Interviewer: What is the target?

Designer: It is a dUMP-forming dCTP deaminase from Flavobacteriales, possibly just one domain of it.

Interviewer: And the site? Here are the sequences.

Target: MILSGKQILAHMGEDIKIDPFNEGQLNPNSYNLRLHNEVLVYDNEVLDMKSENTATKMVIPEEGLLLETGKLYLGRTIEHTTTESFVPMLEGRSSIGRLGLFVHVTAGFGDVGFSGYWTLEMFCVQPIRIYPGVEICQIFYHSIDGDFEKYSSNKYQHNKEVQPSMLYKDFEK

Starting binder, an 80-residue minibinder: SKEREQRLDFAGHALRKYGFAADFAAVAIRVLERLAREIEEAGGKDEKLLKEFETVLAMLQFVLGEMESNMREYEELVSQ

Designer: Two binder helices cover a largely nonpolar target surface around Phe102, Phe123 and Val125, flanked by charged Glu91 and Arg98. Nothing here is measured: structures and effects on binding are all a model's predictions.

Interviewer: The first round changes binder Asp9 to Gly in the first helix and Met59 to Gln in the second. What happens?

Designer: Predicted affinity is higher, so this becomes the incumbent, the design to beat. Gly9 gives up aspartate's hydrogen bonds to the backbone of target Met1 and Ile2. Gln59 keeps methionine's contact with target Phe123 and Val125 and adds a hydrogen bond to the Cys124 backbone. That bond may help, though either substitution could be responsible.

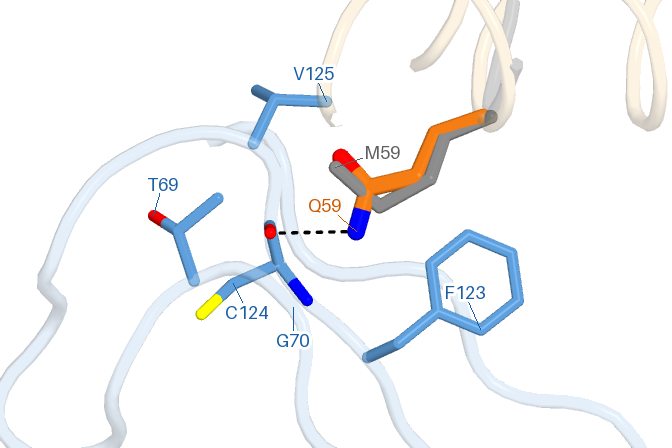
Met59 to Gln near target Phe123, Cys124 and Val125, with the old side chain gray, the new one orange and target residues blue. Only one of the repeated predictions is pictured each time, with dashes for its possible hydrogen bonds; some don't hold up in repeat predictions, and the text doesn't count them.

Interviewer: What about Arg16 to Gln with Phe24 to Tyr, both in the first helix?

Designer: The calculation strongly disfavors them, and the binder has no reliable placement. In the incumbent, Arg16 forms a salt bridge with target Glu91, which neutral glutamine cannot do. Phe24 nestles among target Gly100, Leu101, Phe102, Phe123 and Val125, where a hydroxyl might lack room or a partner.

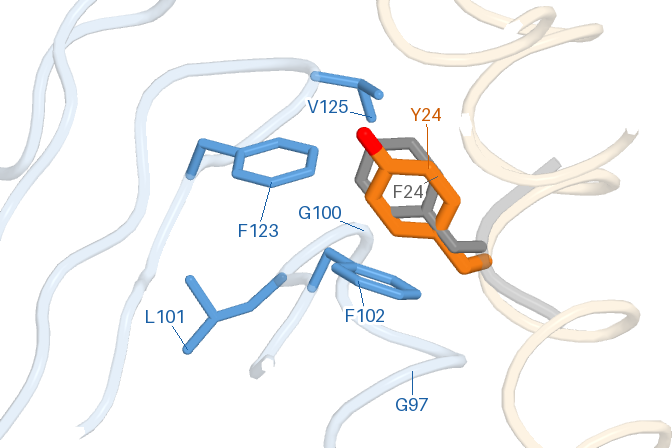
Phe24 to Tyr among target Gly100, Leu101, Phe102, Phe123 and Val125.

Interviewer: And Phe24 to Tyr with Phe62 to Ile, in the second helix?

Designer: That is far less likely to bind, by the model. Both original rings touch target Phe123, and the variant's position is uncertain. Tyrosine is the shared suspect, though losing the Phe62 ring could also matter.

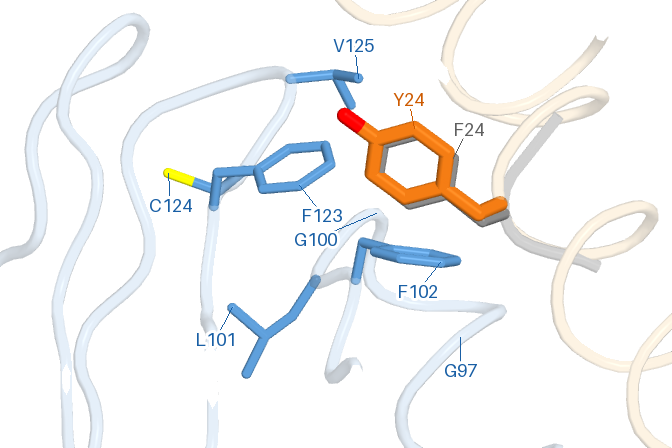
Phe24 to Tyr beside target Phe102 and Phe123.

Interviewer: Next come Phe10 to Thr and Phe20 to His, along the first helix.

Designer: Predicted affinity is much lower. Phe10 rests against target Val87 and Met89, while little threonine hardly reaches the surface. Phe20 covers target Gly92, Arg93, Gly97, Phe102 and Val103. Histidine stays there and hydrogen-bonds to the Arg93 and Val103 backbone, but that apparently cannot repay the lost nonpolar contact.

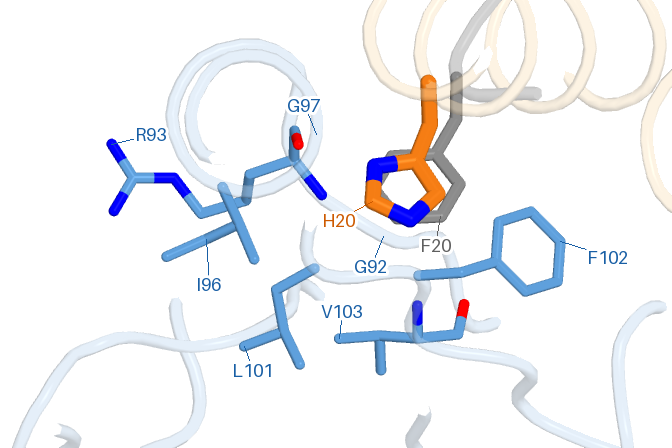
Phe20 to His near target Gly92, Arg93, Phe102 and Val103.

Interviewer: How about Phe20 to Met with Asp23 to Glu, a turn away?

Designer: The pair is heavily disfavored by the calculation. Methionine lies along target Glu91 through Ser94, abandoning Gly97, Phe102 and Val103. The longer Glu23 retains aspartate's salt bridge to target Arg98 but loses its hydrogen bond to Ser94. Shape and reach may matter even when hydrophobicity and charge are preserved.

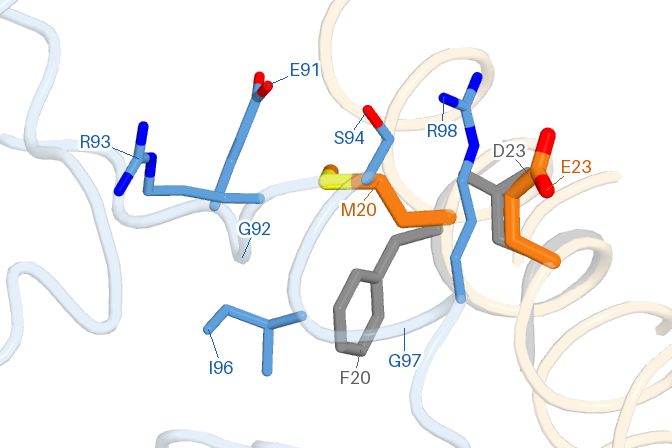
Phe20 to Met and Asp23 to Glu near target Gly92, Ser94, Gly97 and Arg98.

Interviewer: What follows from Glu3 to Lys in the first helix and Glu66 to Arg in the second?

Designer: Far lower predicted affinity, with no dependable bound arrangement. Glu3 only grazes target Asp145, and Glu66 target His104. Both charges reverse, but such faint contacts don't explain the result.

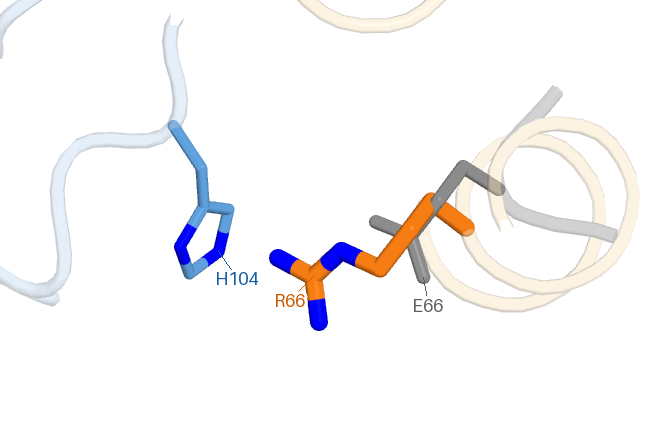
Glu66 to Arg beside target His104.

Interviewer: Suppose Phe24 to Tyr comes with Glu66 to Gly.

Designer: By the model, binding is much less likely, and the placement is again unresolved. Glycine removes only a marginal contact with target His104, though it may loosen the helix. Tyr24 has now fared badly with different partners, suggesting its hydroxyl suits this nonpolar patch poorly.

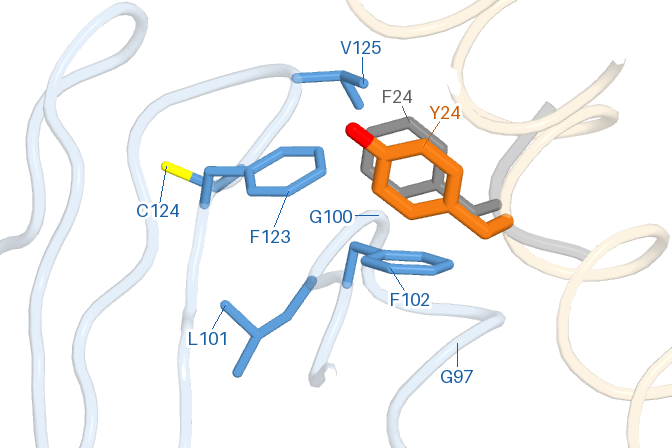
Phe24 to Tyr near target Gly100, Phe102 and Phe123.

Interviewer: And Ala28 to Ile with Arg34 to Asn, further along the first helix?

Designer: The calculation disfavors that by a wide margin and cannot settle on a complex. Ala28 sits against target Val125, where branched isoleucine may not fit. Arg34 merely brushes target Gln126, so crowding seems the likelier cause.

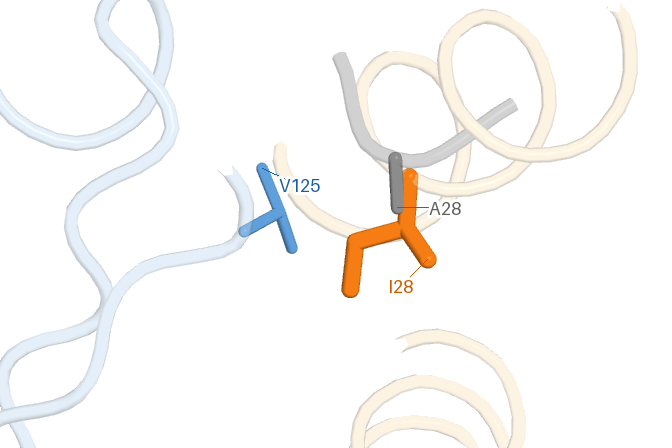
Ala28 to Ile beside target Val125.

Interviewer: What do Lys2 to Ile, near the binder's tip, and Phe24 to Ile do?

Designer: Predicted affinity is essentially unchanged, and the incumbent stays. Ile2 touches target Asp145, as lysine does. Ile24 keeps target Gly100, Leu101 and Phe102 and gains Gly97, but lets go of Phe123 and Val125. Binder Asp23 also loses its bond to target Ser94. An aromatic ring at 24 thus seems dispensable, at least in this pairing.

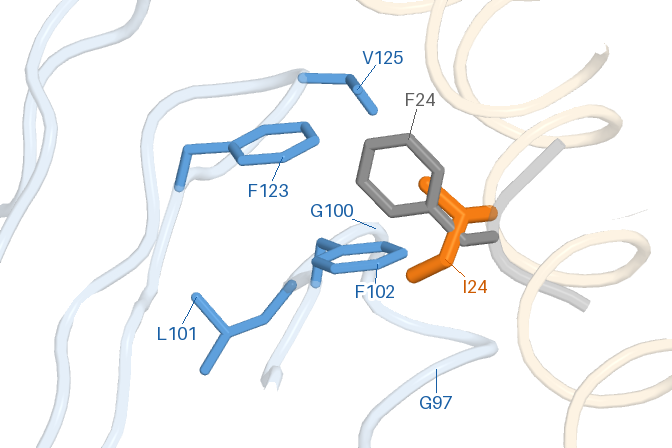
Phe24 to Ile near target Gly97, Gly100, Leu101 and Phe102.

Interviewer: Then Gln6 to His in the first helix, with Phe62 to Met?

Designer: This variant is much less likely to bind, the model says. Gln6 leans on target His142, whereas histidine only skims His142 through Ile144. Met62 still meets target Phe123, but a flexible chain may substitute poorly for a ring. The two effects can't be separated.

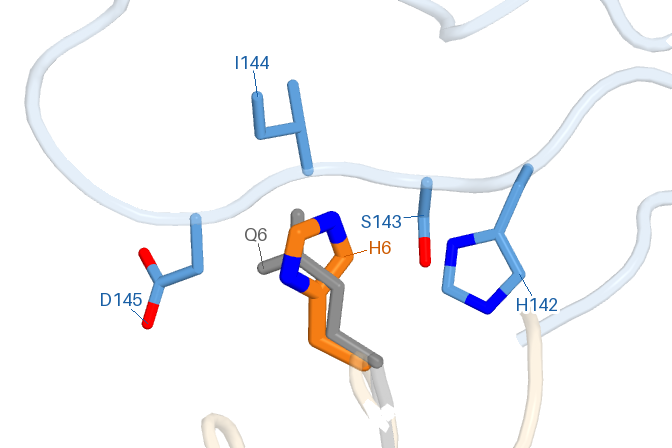
Gln6 to His near target His142, Ser143 and Ile144.

Interviewer: What of Lys2 to Arg and Ala28 to Trp?

Designer: Predicted affinity is sharply lower, and no trustworthy complex emerges. Arginine preserves the positive charge beside target Asp145. Tryptophan is the more drastic change, and probably overfills the space alanine occupies against target Val125.

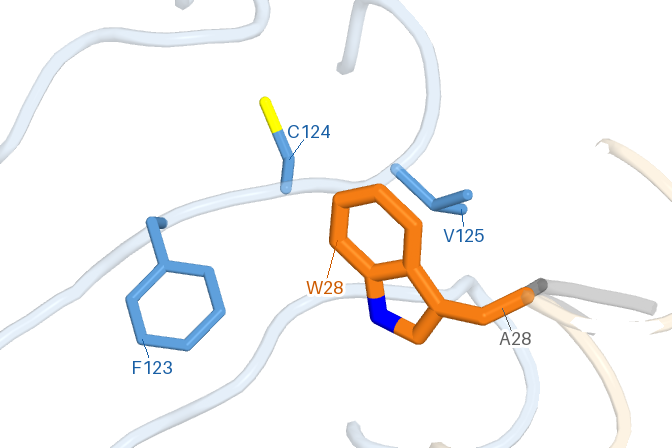
Ala28 to Trp near target Phe123, Cys124 and Val125.

Interviewer: And Arg16 to Ala with Ala28 to Leu?

Designer: They are strongly disfavored by the calculation, which leaves the binding mode uncertain. Ala16 can neither pair with target Glu91 nor reach Phe140 as arginine does, and Leu28 adds bulk facing target Val125. Either could be enough.

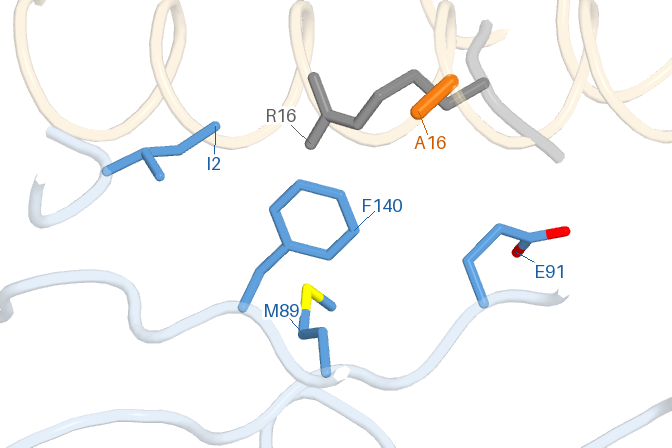
Arg16 to Ala near target Glu91 and Phe140.

Interviewer: Now Gln6 to Asn, with Asn70 to Leu in the second helix.

Designer: The calculation favors this pair, making it the incumbent. The shorter Asn6 trades contact with target His142 for a hydrogen bond to the Asp145 backbone. Binder position 70 makes no lasting target contact either way, though leucine generally suits a helix better than asparagine. Both might contribute.

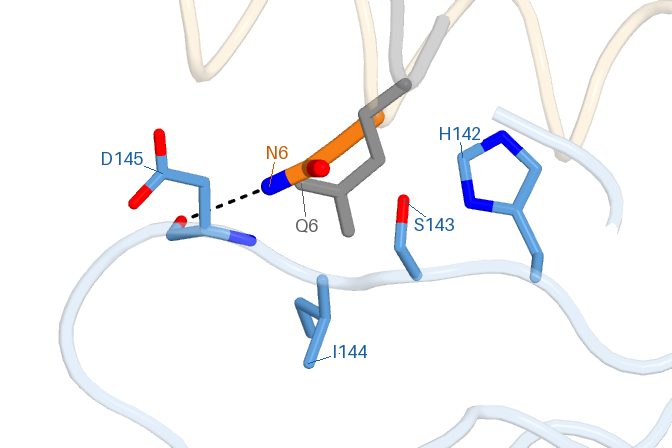
Gln6 to Asn near target His142 and Asp145.

Interviewer: What about Glu52 to Arg and Val56 to Ala, both in the second helix?

Designer: Binding is more likely, by the model, and both carry forward. Glu52 has no stable contact, while arginine lightly touches target Thr69 and Pro127. Ala56 largely withdraws from target Val125, which binder Val31 now meets. The smaller side chain may let the helices settle differently, but the contacts offer no clear explanation.

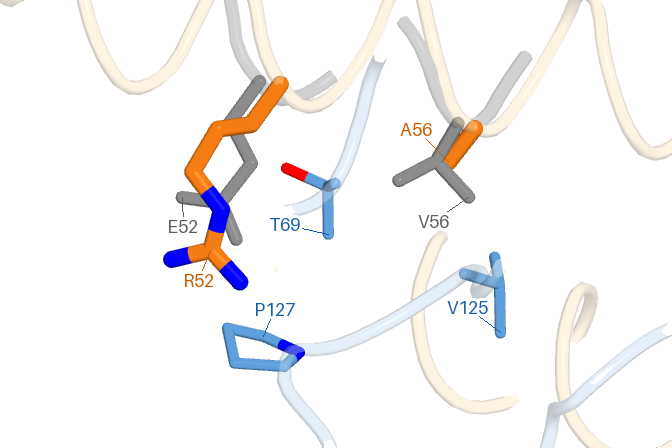
Val56 to Ala and Glu52 to Arg near target Thr69, Val125 and Pro127.

Interviewer: And Arg52 to His with nearby Thr55 to Glu?

Designer: Predicted affinity holds about level, so the incumbent remains. The original residues only graze the target. His52 lies against target Thr69 and hydrogen-bonds to the Val125 backbone, while Glu55 bonds to Thr69 and touches Gly70. At this edge, new bonds may simply replace bonds to water.

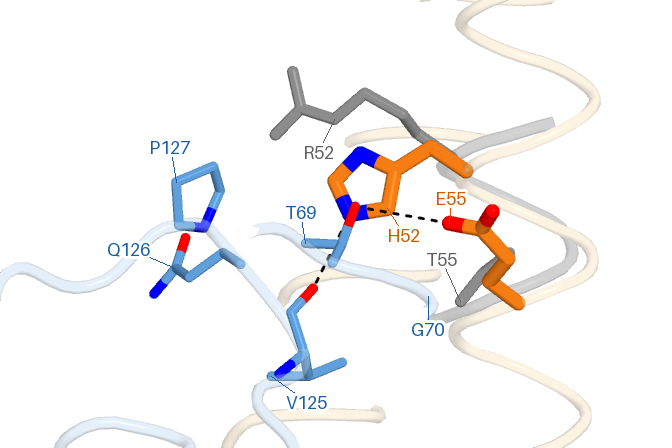
Arg52 to His and Thr55 to Glu near target Thr69, Gly70 and Val125.

Interviewer: How do Asn6 to Thr and Phe24 to Leu fare?

Designer: The calculation weighs heavily against them, with no convincing placement. Threonine may miss asparagine's bond to the target Asp145 backbone, and leucine may fit poorly around target Phe102. Since Ile24 is tolerated earlier, losing the ring is not a sufficient explanation.

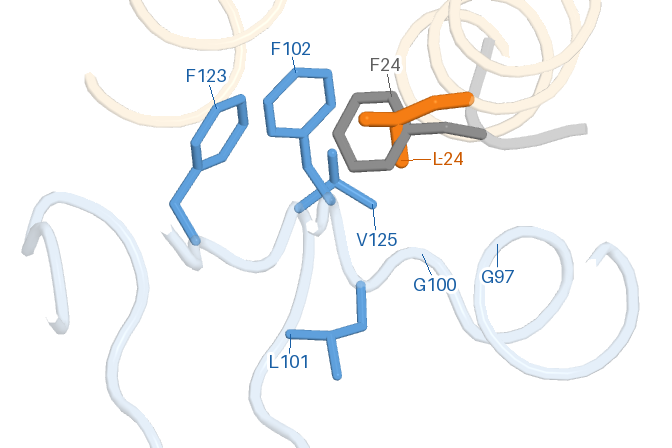
Phe24 to Leu near target Leu101, Phe102 and Phe123.

Interviewer: And His13 to Lys in the first helix, with Arg52 to Phe?

Designer: Predicted affinity is far lower, and the binder's position is doubtful. His13 lies against target Met89 and hydrogen-bonds to Glu91, an arrangement lysine may not reproduce despite its complementary charge. Phe52 puts a nonpolar ring at the edge near target Thr69, and could share the blame.

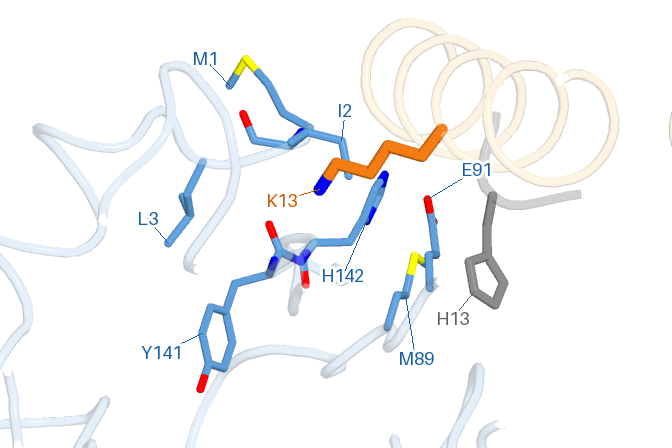
His13 to Lys near target Met89 and Glu91, with the variant laid onto the incumbent's pose.

Interviewer: Which design comes out best overall?

Designer: The one carrying Asn6, Gly9, Arg52, Ala56, Gln59 and Leu70. Its predicted affinity is far higher than the starting binder's, and its interface is modelled with confidence.

Final binder: SKERENRLGFAGHALRKYGFAADFAAVAIRVLERLAREIEEAGGKDEKLLKRFETALAQLQFVLGEMESLMREYEELVSQ

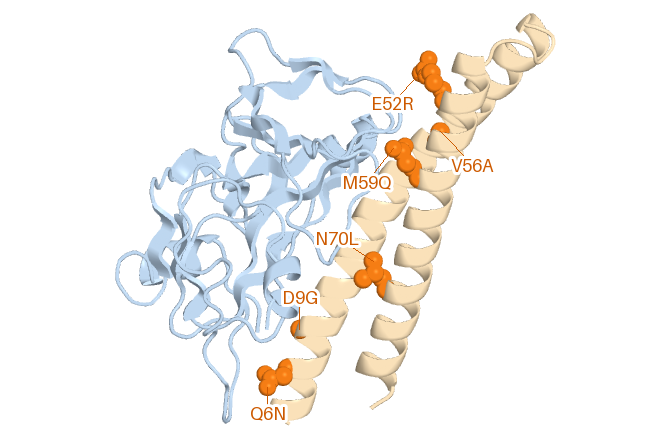
The final complex, with the target pale blue, the binder pale orange and side chains that differ from the start as orange spheres.

Interviewer: So what does this target want from a binder?

Designer: Every substitution comes paired, so individual preferences are inferences. The predictions favor a nonpolar core: binder Phe20 over target Gly92 and Phe102, Phe24 or possibly isoleucine by target Leu101 and Phe102, Phe62 against target Phe123, and Phe10 against target Met89. Facing target Val125, they favor small side chains at binder positions 28 and 56.

Around that core, they favor polar groups with the right reach: binder His13 and Arg16 for target Glu91, Asp23 for target Ser94 and Arg98, and Asn6 and Gln59 for the target backbone at Asp145 and Cys124. They argue against tyrosine at binder position 24, bulk at 28, replacing the ring at 20, and giving up the partners of target Glu91.